# Exploring antibody mutations against bacteriohemerythrin

The target was bacteriohemerythrin from Pseudomonadota: MKRLIWTDNLNTGIQVIDRQHGRIVEYINRLYDAQADGASKDEMRMIIDELVDYTLTHFAFEETLMEDADYPALNAHKEMHKEFASQVNELRLRFEKHEDTAVELNNLMVTWLFNHILNEDARYVKSVLEK

The starting binder was an antibody Fv: VH: QVQLQQWGAGLLKPSETLSLTCAVYGGSISSGNWSWIRQPPGKGLEWIGEIFLDGSTDYNPSLKSRVTISVDTSKNQFSLKLSSVTAADTAVYYCARVSRSPSVMGDVNWGQGTLVTVSS VL: DVVMTQSPLSLPVTPGEPASISCRSSQSREDSMESRLLDWYLQKPGQSPQLLIYLLYMQASGVPDRFSGSGSGTDFTLKISRVEAEDVGVYYCMQRTRDSRTFGQGTKVEIK

Backbone model:
Amino acid sequence: MKRLIWTDNLNTGIQVIDRQHGRIVEYINRLYDAQADGASKDEMRMIIDELVDYTLTHFAFEETLMEDADYPALNAHKEMHKEFASQVNELRLRFEKHEDTAVELNNLMVTWLFNHILNEDARYVKSVLEK
Amino acid sequence: QVQLQQWGAGLLKPSETLSLTCAVYGGSISSGNWSWIRQPPGKGLEWIGEIFLDGSTDYNPSLKSRVTISVDTSKNQFSLKLSSVTAADTAVYYCARVSRSPSVMGDVNWGQGTLVTVSS
Amino acid sequence: DVVMTQSPLSLPVTPGEPASISCRSSQSREDSMESRLLDWYLQKPGQSPQLLIYLLYMQASGVPDRFSGSGSGTDFTLKISRVEAEDVGVYYCMQRTRDSRTFGQGTKVEIK
């Protein structure tokens, strides 16, 4: 697995969203680096908690934008966020139980990020920018 | 476990409209993105297009002027229409689903395939 | 207007030996997250295609560890560390962009 390198052609055109996506990439890279460097369980837990908390904050902000824009698929998008949050929380709890889930969580976050930016965000961004 | 079953007319004359339907079982139409792919006999795969949850579509530029993909949520089905067919459109047509859930994004389901023959 | 070129187009193999299939994109995505948008499919004889690898190197559910993907920029590789008889079929790479999907022409793998 390689570090993620953000490029401007991935920007949505909503500046605050683009900054938040960049932050999530930074957290994903921090988790990757910590695992590759053999960081302590406590250090890895701190990074995991920060990544999860920031991602949930990003979801809440996105949902507000979608609601304000009357995005037709808001409820379906909220359900995807809820399902993802549940999956991430399960991996976090398993990590607390001393399972080595950091790689699995990193892969989940990377997969989510690509789907989120390339498939889902491109859809609601159109509605937001037209309002 | 999501399963796709597809159907439609298998023999067409030139200039007719190809019409195929794909039914989704074991899951909701809202749980995935829905694609059509075709494979001419003895040849490789060609992506036709994809429809997303909000009804928006992306189509192969070479086919875009003739293609319509739509969803019927009440029947849990999606469909392909390809207008003005010629013999070059003879192929096995597949419907496919890509999960929207990140934990199963590596889970892609394909229909059984439908051979559509366009007579000369 | 991405074109994906696979090589070889035909790959006879001996079970137990490694195999490698190349895929080249006509457009560079050097040092970009977009270079991760490369999937590999296998179509076994008489079957619908099945996903093997997504996002460059992520194994799809149920795919054995002997399958691995790699690459960057325009050059991508699928490796099979020890070919088995059930691995015969046609392998396709597929590159995604924001609004399109492009398959390579396929590599037929068969037992020699």

Numbering is sequential along each chain. Binder residues are marked VH or VL, and unmarked residues belong to the target.

The site was mostly helical. VH met Gln87, Asn115, Asn119, Glu120 and Arg123, while VL covered a hydrophobic patch including Leu4, Leu10, Phe114 and Leu118.

All structures and binding outcomes here were computed, and none was measured. Each design was compared with the template, meaning the best design so far.

## Design 1

VH methionine 105 to alanine was paired with VL arginine 36 to leucine. The methionine had rested against Thr111 and Asn115, the arginine against Phe114.

The variant was predicted to bind the target far worse and was dropped. Its pose was too uncertain to assign contacts, though alanine may have left a gap beside the helix.

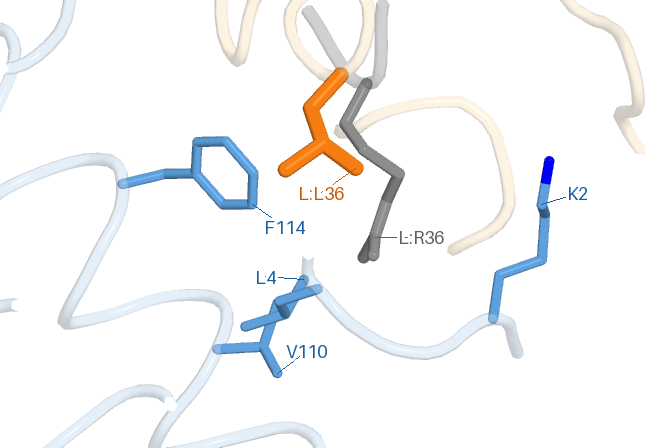
VL arginine 36 (gray) to leucine (orange), overlaid on the template's pose, with target Lys2, Leu4, Val110 and Phe114 (blue). Each close-up shows one of several predicted models, with close polar atoms joined by dashes; the text goes by what most predictions agree on, which may be fewer bonds.

## Design 2

VH aspartate 107 to isoleucine came with VL threonine 97 to serine. Neither original residue had steady contact with the target.

In terms of predicted binding, the pair was a large improvement, and this design became the template. Neither replacement made steady contact either, but the VH CDR3 loop traded its hydrogen bonds to Gln87 for backbone bonds from VH Ser101 and VH Val104 to Asn115, and from VH Pro102 to Trp112. One or both mutations probably acted indirectly, by reseating the loop.

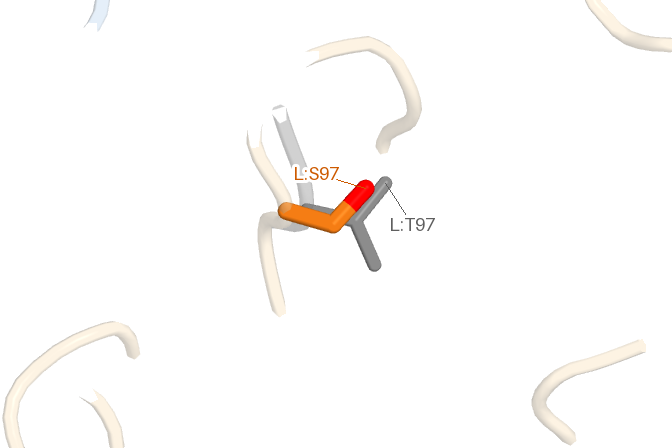
VL threonine 97 to serine, with no target residue near enough to show.

## Design 3

VH serine 101 to glycine accompanied VL arginine 96 to alanine. The serine's backbone had hydrogen-bonded to Asn115, and the arginine had grazed Leu118.

For this pair, the model expected binding to fall, so the template stayed. Glycine kept the Asn115 bond, but alanine made no lasting contact and VH Pro102 lost its bond to Trp112. Glycine's flexibility or the missing arginine may have loosened the loops.

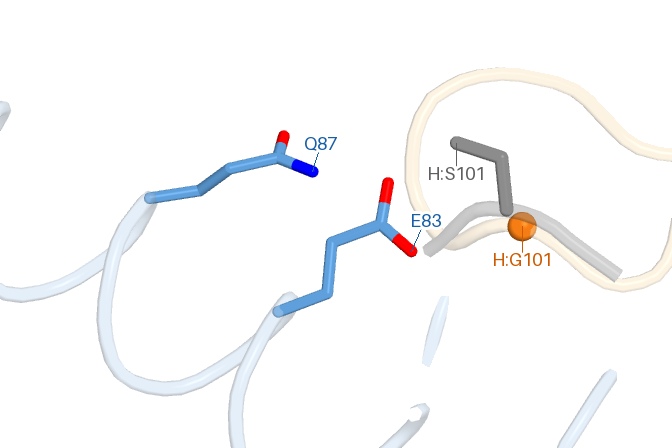
VH serine 101 to glycine, with target Glu83 and Gln87.

## Design 4

The mutations were VH methionine 105 to proline and VL arginine 98 to lysine. The methionine had lain against Phe114, Asn115 and Leu118, while the arginine had hydrogen-bonded to the backbones of Leu10 and Ile117.

Modelled binding under these mutations was severely impaired, and neither was kept. Proline touched Thr111 and Asn115 but missed the hydrophobic pair, and lysine made only glancing contacts. Both losses plausibly mattered: proline has little reach, and lysine cannot reproduce arginine's broad array of hydrogen-bond donors.

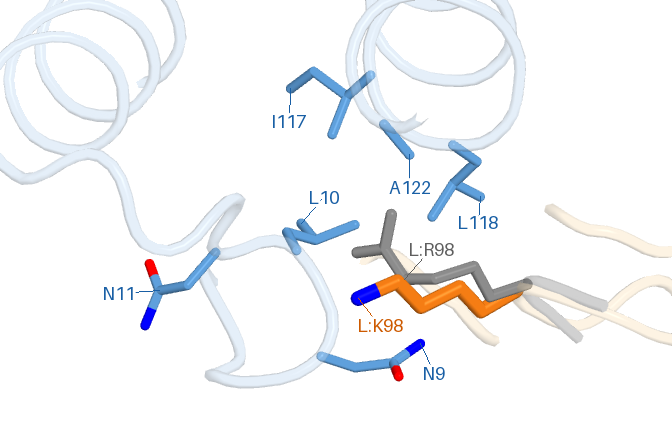
VL arginine 98 to lysine, with target Asn9, Leu10, Asn11 and Ile117.

## Design 5

VH serine 56 to tryptophan joined VH serine 103 to threonine. The first serine had hydrogen-bonded to Arg123, and the second had brushed Gln87, Leu108 and Thr111.

The variant was predicted to bind about as well, leaving the template unchanged. Tryptophan leaned on Arg123, while threonine kept the same light contacts. The new packing may have offset the lost hydrogen bonding.

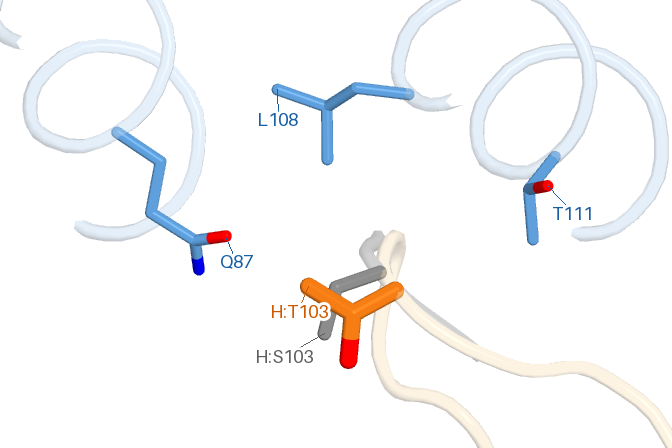
VH serine 103 to threonine, with target Gln87, Leu108 and Thr111.

## Design 6

VH serine 30 to arginine was combined with VH methionine 105 to phenylalanine. The serine had made no steady contact, whereas the methionine had touched Phe114, Asn115 and Leu118.

In computed binding, this was an improvement over the template, and both mutations were carried forward. VH Arg30 stayed off the interface, and phenylalanine kept methionine's partners. VL Arg96 gained hydrogen bonds to Asn119 and the Leu118 backbone, and the VH Ser99 backbone bonded to Asn119. A rigid ring probably suited the hydrophobic patch, although its effect was not separated from that of VH Arg30.

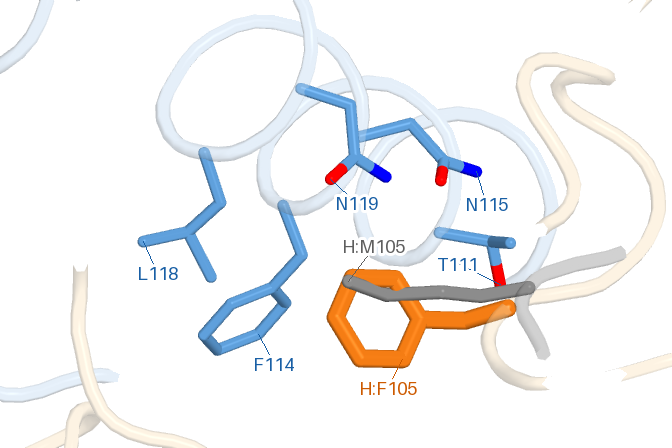
VH methionine 105 to phenylalanine, with target Phe114, Asn115 and Leu118.

## Design 7

VH aspartate 54 to tyrosine came with VL arginine 96 to lysine. The aspartate had hydrogen-bonded to Tyr71 and touched Arg123; the arginine had bonded to Leu118 and Asn119.

The model expected binding to drop, and the pair was set aside. Tyrosine contacted Pro72 instead, VH Leu53 lost Ala76, and lysine touched Leu118 without hydrogen bonding. The bulky ring may have displaced VH CDR2, though the lysine could also have contributed.

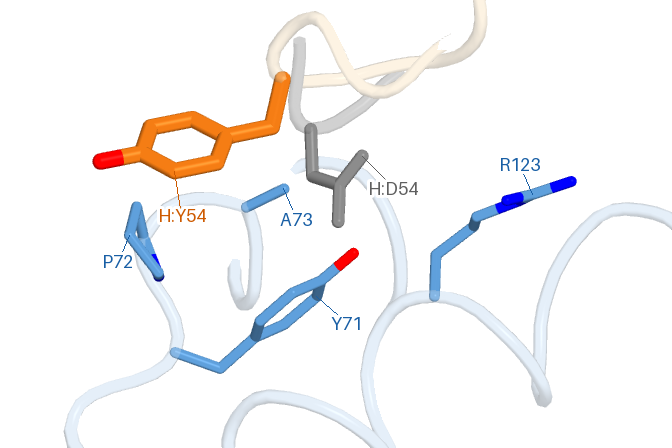
VH aspartate 54 to tyrosine, with target Tyr71, Pro72 and Arg123.

## Design 8

This design carried VH proline 102 to lysine and VL arginine 98 to valine. The proline had nestled among Phe84, Leu108 and Trp112, and the arginine had hydrogen-bonded to the backbones of Asn9, Leu10 and Asn11.

Predicted binding was impaired, so the template stood. Lysine formed a salt bridge with Glu83 and valine touched Leu118, apparently too little to repay the lost hydrophobic packing and backbone bonds.

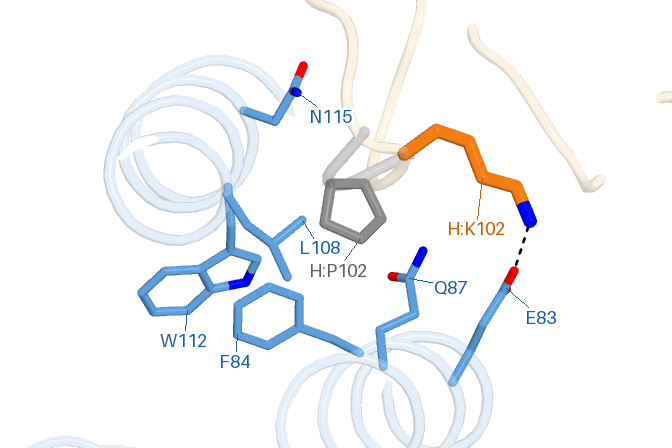
VH proline 102 to lysine, with target Glu83, Phe84, Leu108 and Trp112.

## Design 9

VH serine 56 to glycine was paired with VL leucine 55 to phenylalanine. The serine had hydrogen-bonded to Arg123, and the leucine had sat against Thr111 and Phe114.

The variant bound far worse in the model and was discarded. Glycine scarcely reached Arg123, phenylalanine kept leucine's partners, and the binder lost hydrogen bonds to Tyr71, Leu118 and Asn11. Since design 5 had tolerated losing the serine, crowding by the ring or glycine's flexibility seemed the likelier cause.

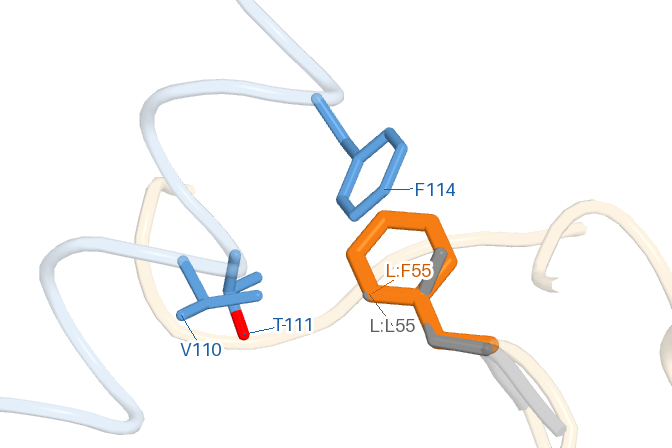
VL leucine 55 to phenylalanine, with target Val110, Thr111 and Phe114.

## Design 10

VL glutamate 34 to aspartate accompanied VL arginine 96 to tyrosine. The glutamate had hydrogen-bonded to Asn9, the arginine to Leu118 and Asn119.

For predicted binding, this was neither a gain nor a loss, and the template was retained. The shorter acid still bonded to Asn9 and also touched Thr7. Tyrosine lay against Leu118, perhaps making up for arginine's hydrogen bonds with nonpolar contact.

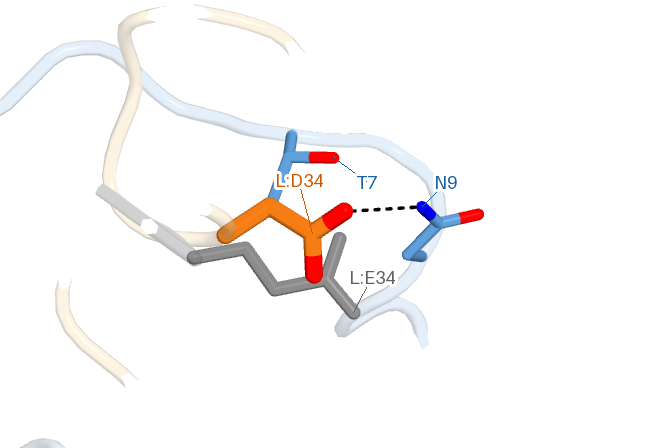
VL glutamate 34 to aspartate, with target Thr7 and Asn9.

## Design 11

VL arginine 36 to tyrosine joined VL arginine 96 to lysine. The former arginine had touched Phe114, and the latter had bonded to Leu118 and Asn119.

The model expected binding to hold, and the template stayed. Tyrosine packed against Leu4 and Phe114 and hydrogen-bonded to the Lys2 backbone, while lysine only skimmed Leu118 and Asn119. A gain at one position may have cancelled a loss at the other.

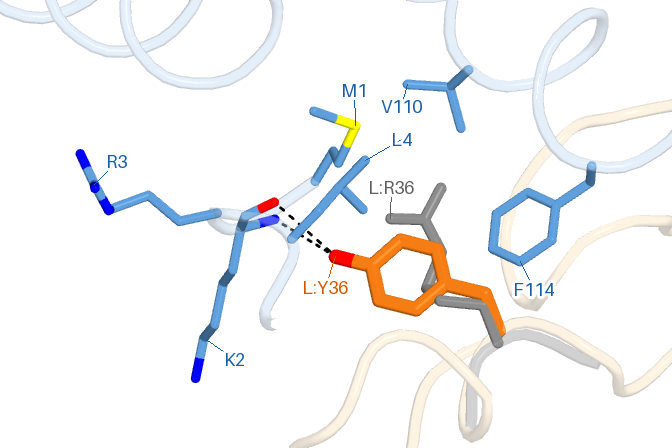
VL arginine 36 to tyrosine, with target Lys2, Leu4 and Phe114.

## Design 12

Two neighbours changed: VH leucine 53 to isoleucine and VH aspartate 54 to serine. The leucine had touched Ala73 and Ala76, the aspartate Tyr71 and Arg123.

Computed binding was preserved, and neither mutation was adopted. Isoleucine reached both alanines, and serine touched Tyr71 without a hydrogen bond. Together with design 7, this suggested that small size mattered more than charge at VH position 54.

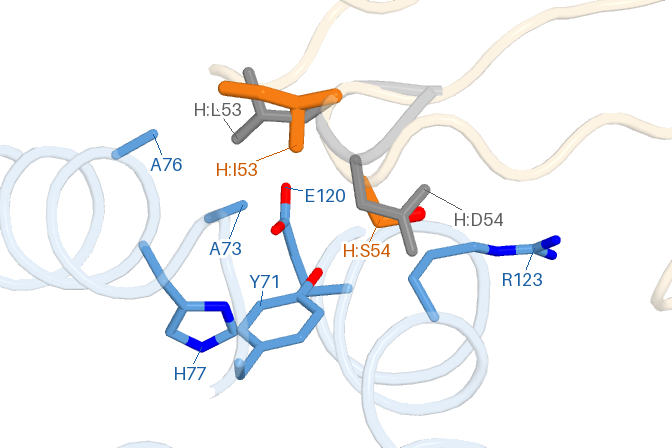
VH leucine 53 to isoleucine and VH aspartate 54 to serine, with target Tyr71, Ala73, Ala76 and Arg123.

## Design 13

VL arginine 36 to phenylalanine came with VL arginine 96 to lysine. In the template, the first arginine met Phe114, and the second bonded to Leu118 and Asn119.

The variant was predicted to bind about as well as the template, which remained in place. Phenylalanine spread across Lys2, Leu4, Val110 and Phe114, while lysine rested on Leu118. As in design 11, wider aromatic contact may have balanced the lost bonds, or both mutations may have mattered little.

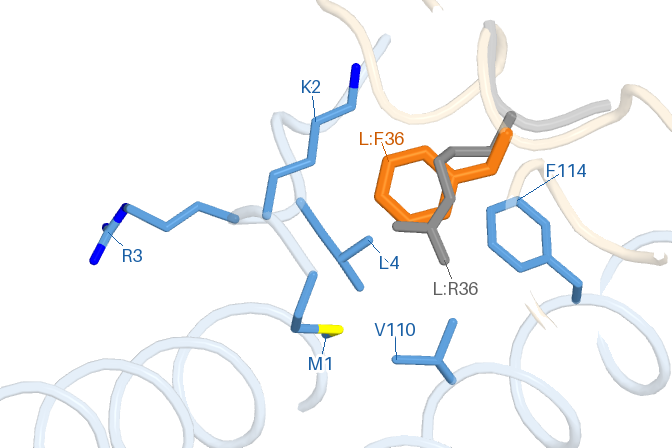
VL arginine 36 to phenylalanine, with target Lys2, Leu4, Val110 and Phe114.

## Design 14

VL methionine 33 to valine was combined with VL leucine 55 to alanine. The methionine had reached among Leu4, Ile5, Trp6, Leu10, Val25 and Phe114, and the leucine had covered Thr111 and Phe114.

In terms of modelled binding, this was a step backward and was not kept. Valine retained Leu4, Leu10 and Phe114 but lost a backbone bond to Ile5, and alanine touched only Thr111. The shorter side chains probably left the hydrophobic patch underfilled.

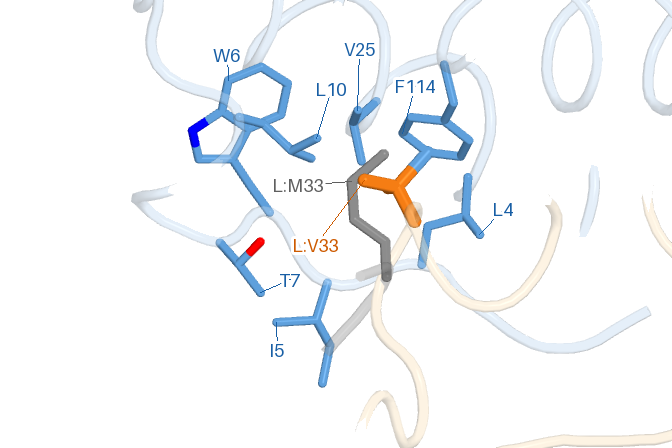
VL methionine 33 to valine, with target Leu4, Trp6, Leu10, Val25 and Phe114.

## Design 15

VH phenylalanine 52 to glutamate accompanied VL tyrosine 57 to arginine. The phenylalanine had pressed against Asn119 and Arg123, the tyrosine against Met1.

The model expected binding to fall sharply, so the template stood. Glutamate hardly touched Arg123 despite their opposite charges, the new arginine found no steady partner, and VH CDR2 lost contact with Tyr71 and Ala76. The phenylalanine ring may have been bracing that loop, though the VL mutation could share the blame.

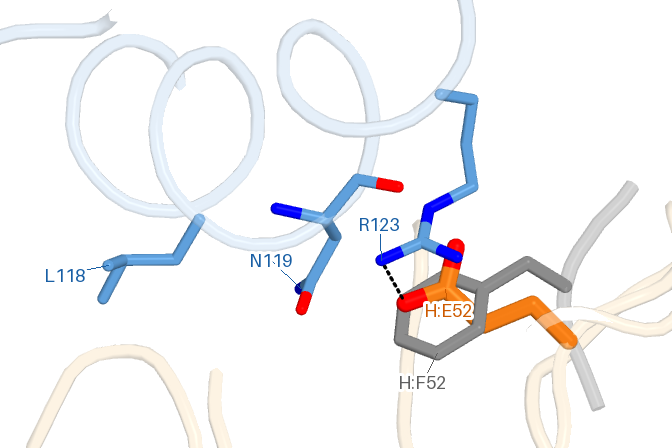
VH phenylalanine 52 to glutamate, with target Leu118, Asn119 and Arg123.

## What the predictions favored

The best overall was design 6: VH: QVQLQQWGAGLLKPSETLSLTCAVYGGSIRSGNWSWIRQPPGKGLEWIGEIFLDGSTDYNPSLKSRVTISVDTSKNQFSLKLSSVTAADTAVYYCARVSRSPSVFGIVNWGQGTLVTVSS VL: DVVMTQSPLSLPVTPGEPASISCRSSQSREDSMESRLLDWYLQKPGQSPQLLIYLLYMQASGVPDRFSGSGSGTDFTLKISRVEAEDVGVYYCMQRSRDSRTFGQGTKVEIK

It was predicted to bind far better than the start, with a confidently modelled interface. It carried VH serine 30 to arginine, VH methionine 105 to phenylalanine, VH aspartate 107 to isoleucine and VL threonine 97 to serine.

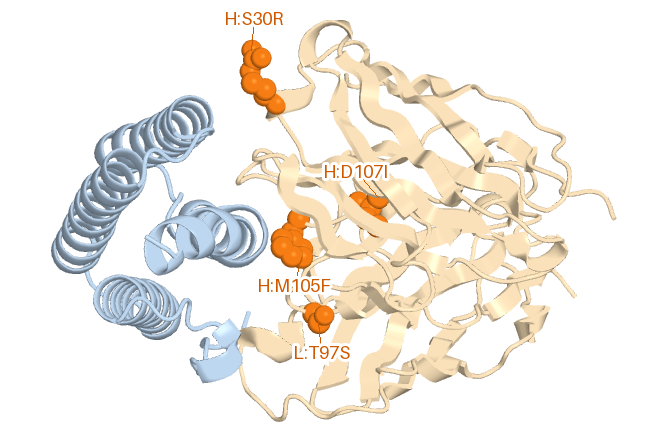
The final complex, with the target pale blue, the binder pale orange and the mutated side chains as orange spheres.

Because mutations came in pairs, preferences at single positions remained inferences. The predictions favored well-fitted hydrophobic side chains around the target's Phe114: an aromatic ring at VH 105, a long methionine at VL 33 and a medium-sized leucine at VL 55. They also favored keeping VH Pro102 against Phe84 and Trp112, VH Phe52 against Arg123, and VL Arg98 bonded to the backbone around Leu10. Behind the interface, they favored VH Ile107 together with VL Ser97.

Aromatics at VL 36, a shorter acid at VL 34 and serine at VH 54 were tolerated in their pairings. The predictions argued against shrinking the hydrophobic anchors or swapping them for charges, adding bulk at VH 54 or VL 55, replacing VL Arg98, and putting glycine into the contact loops.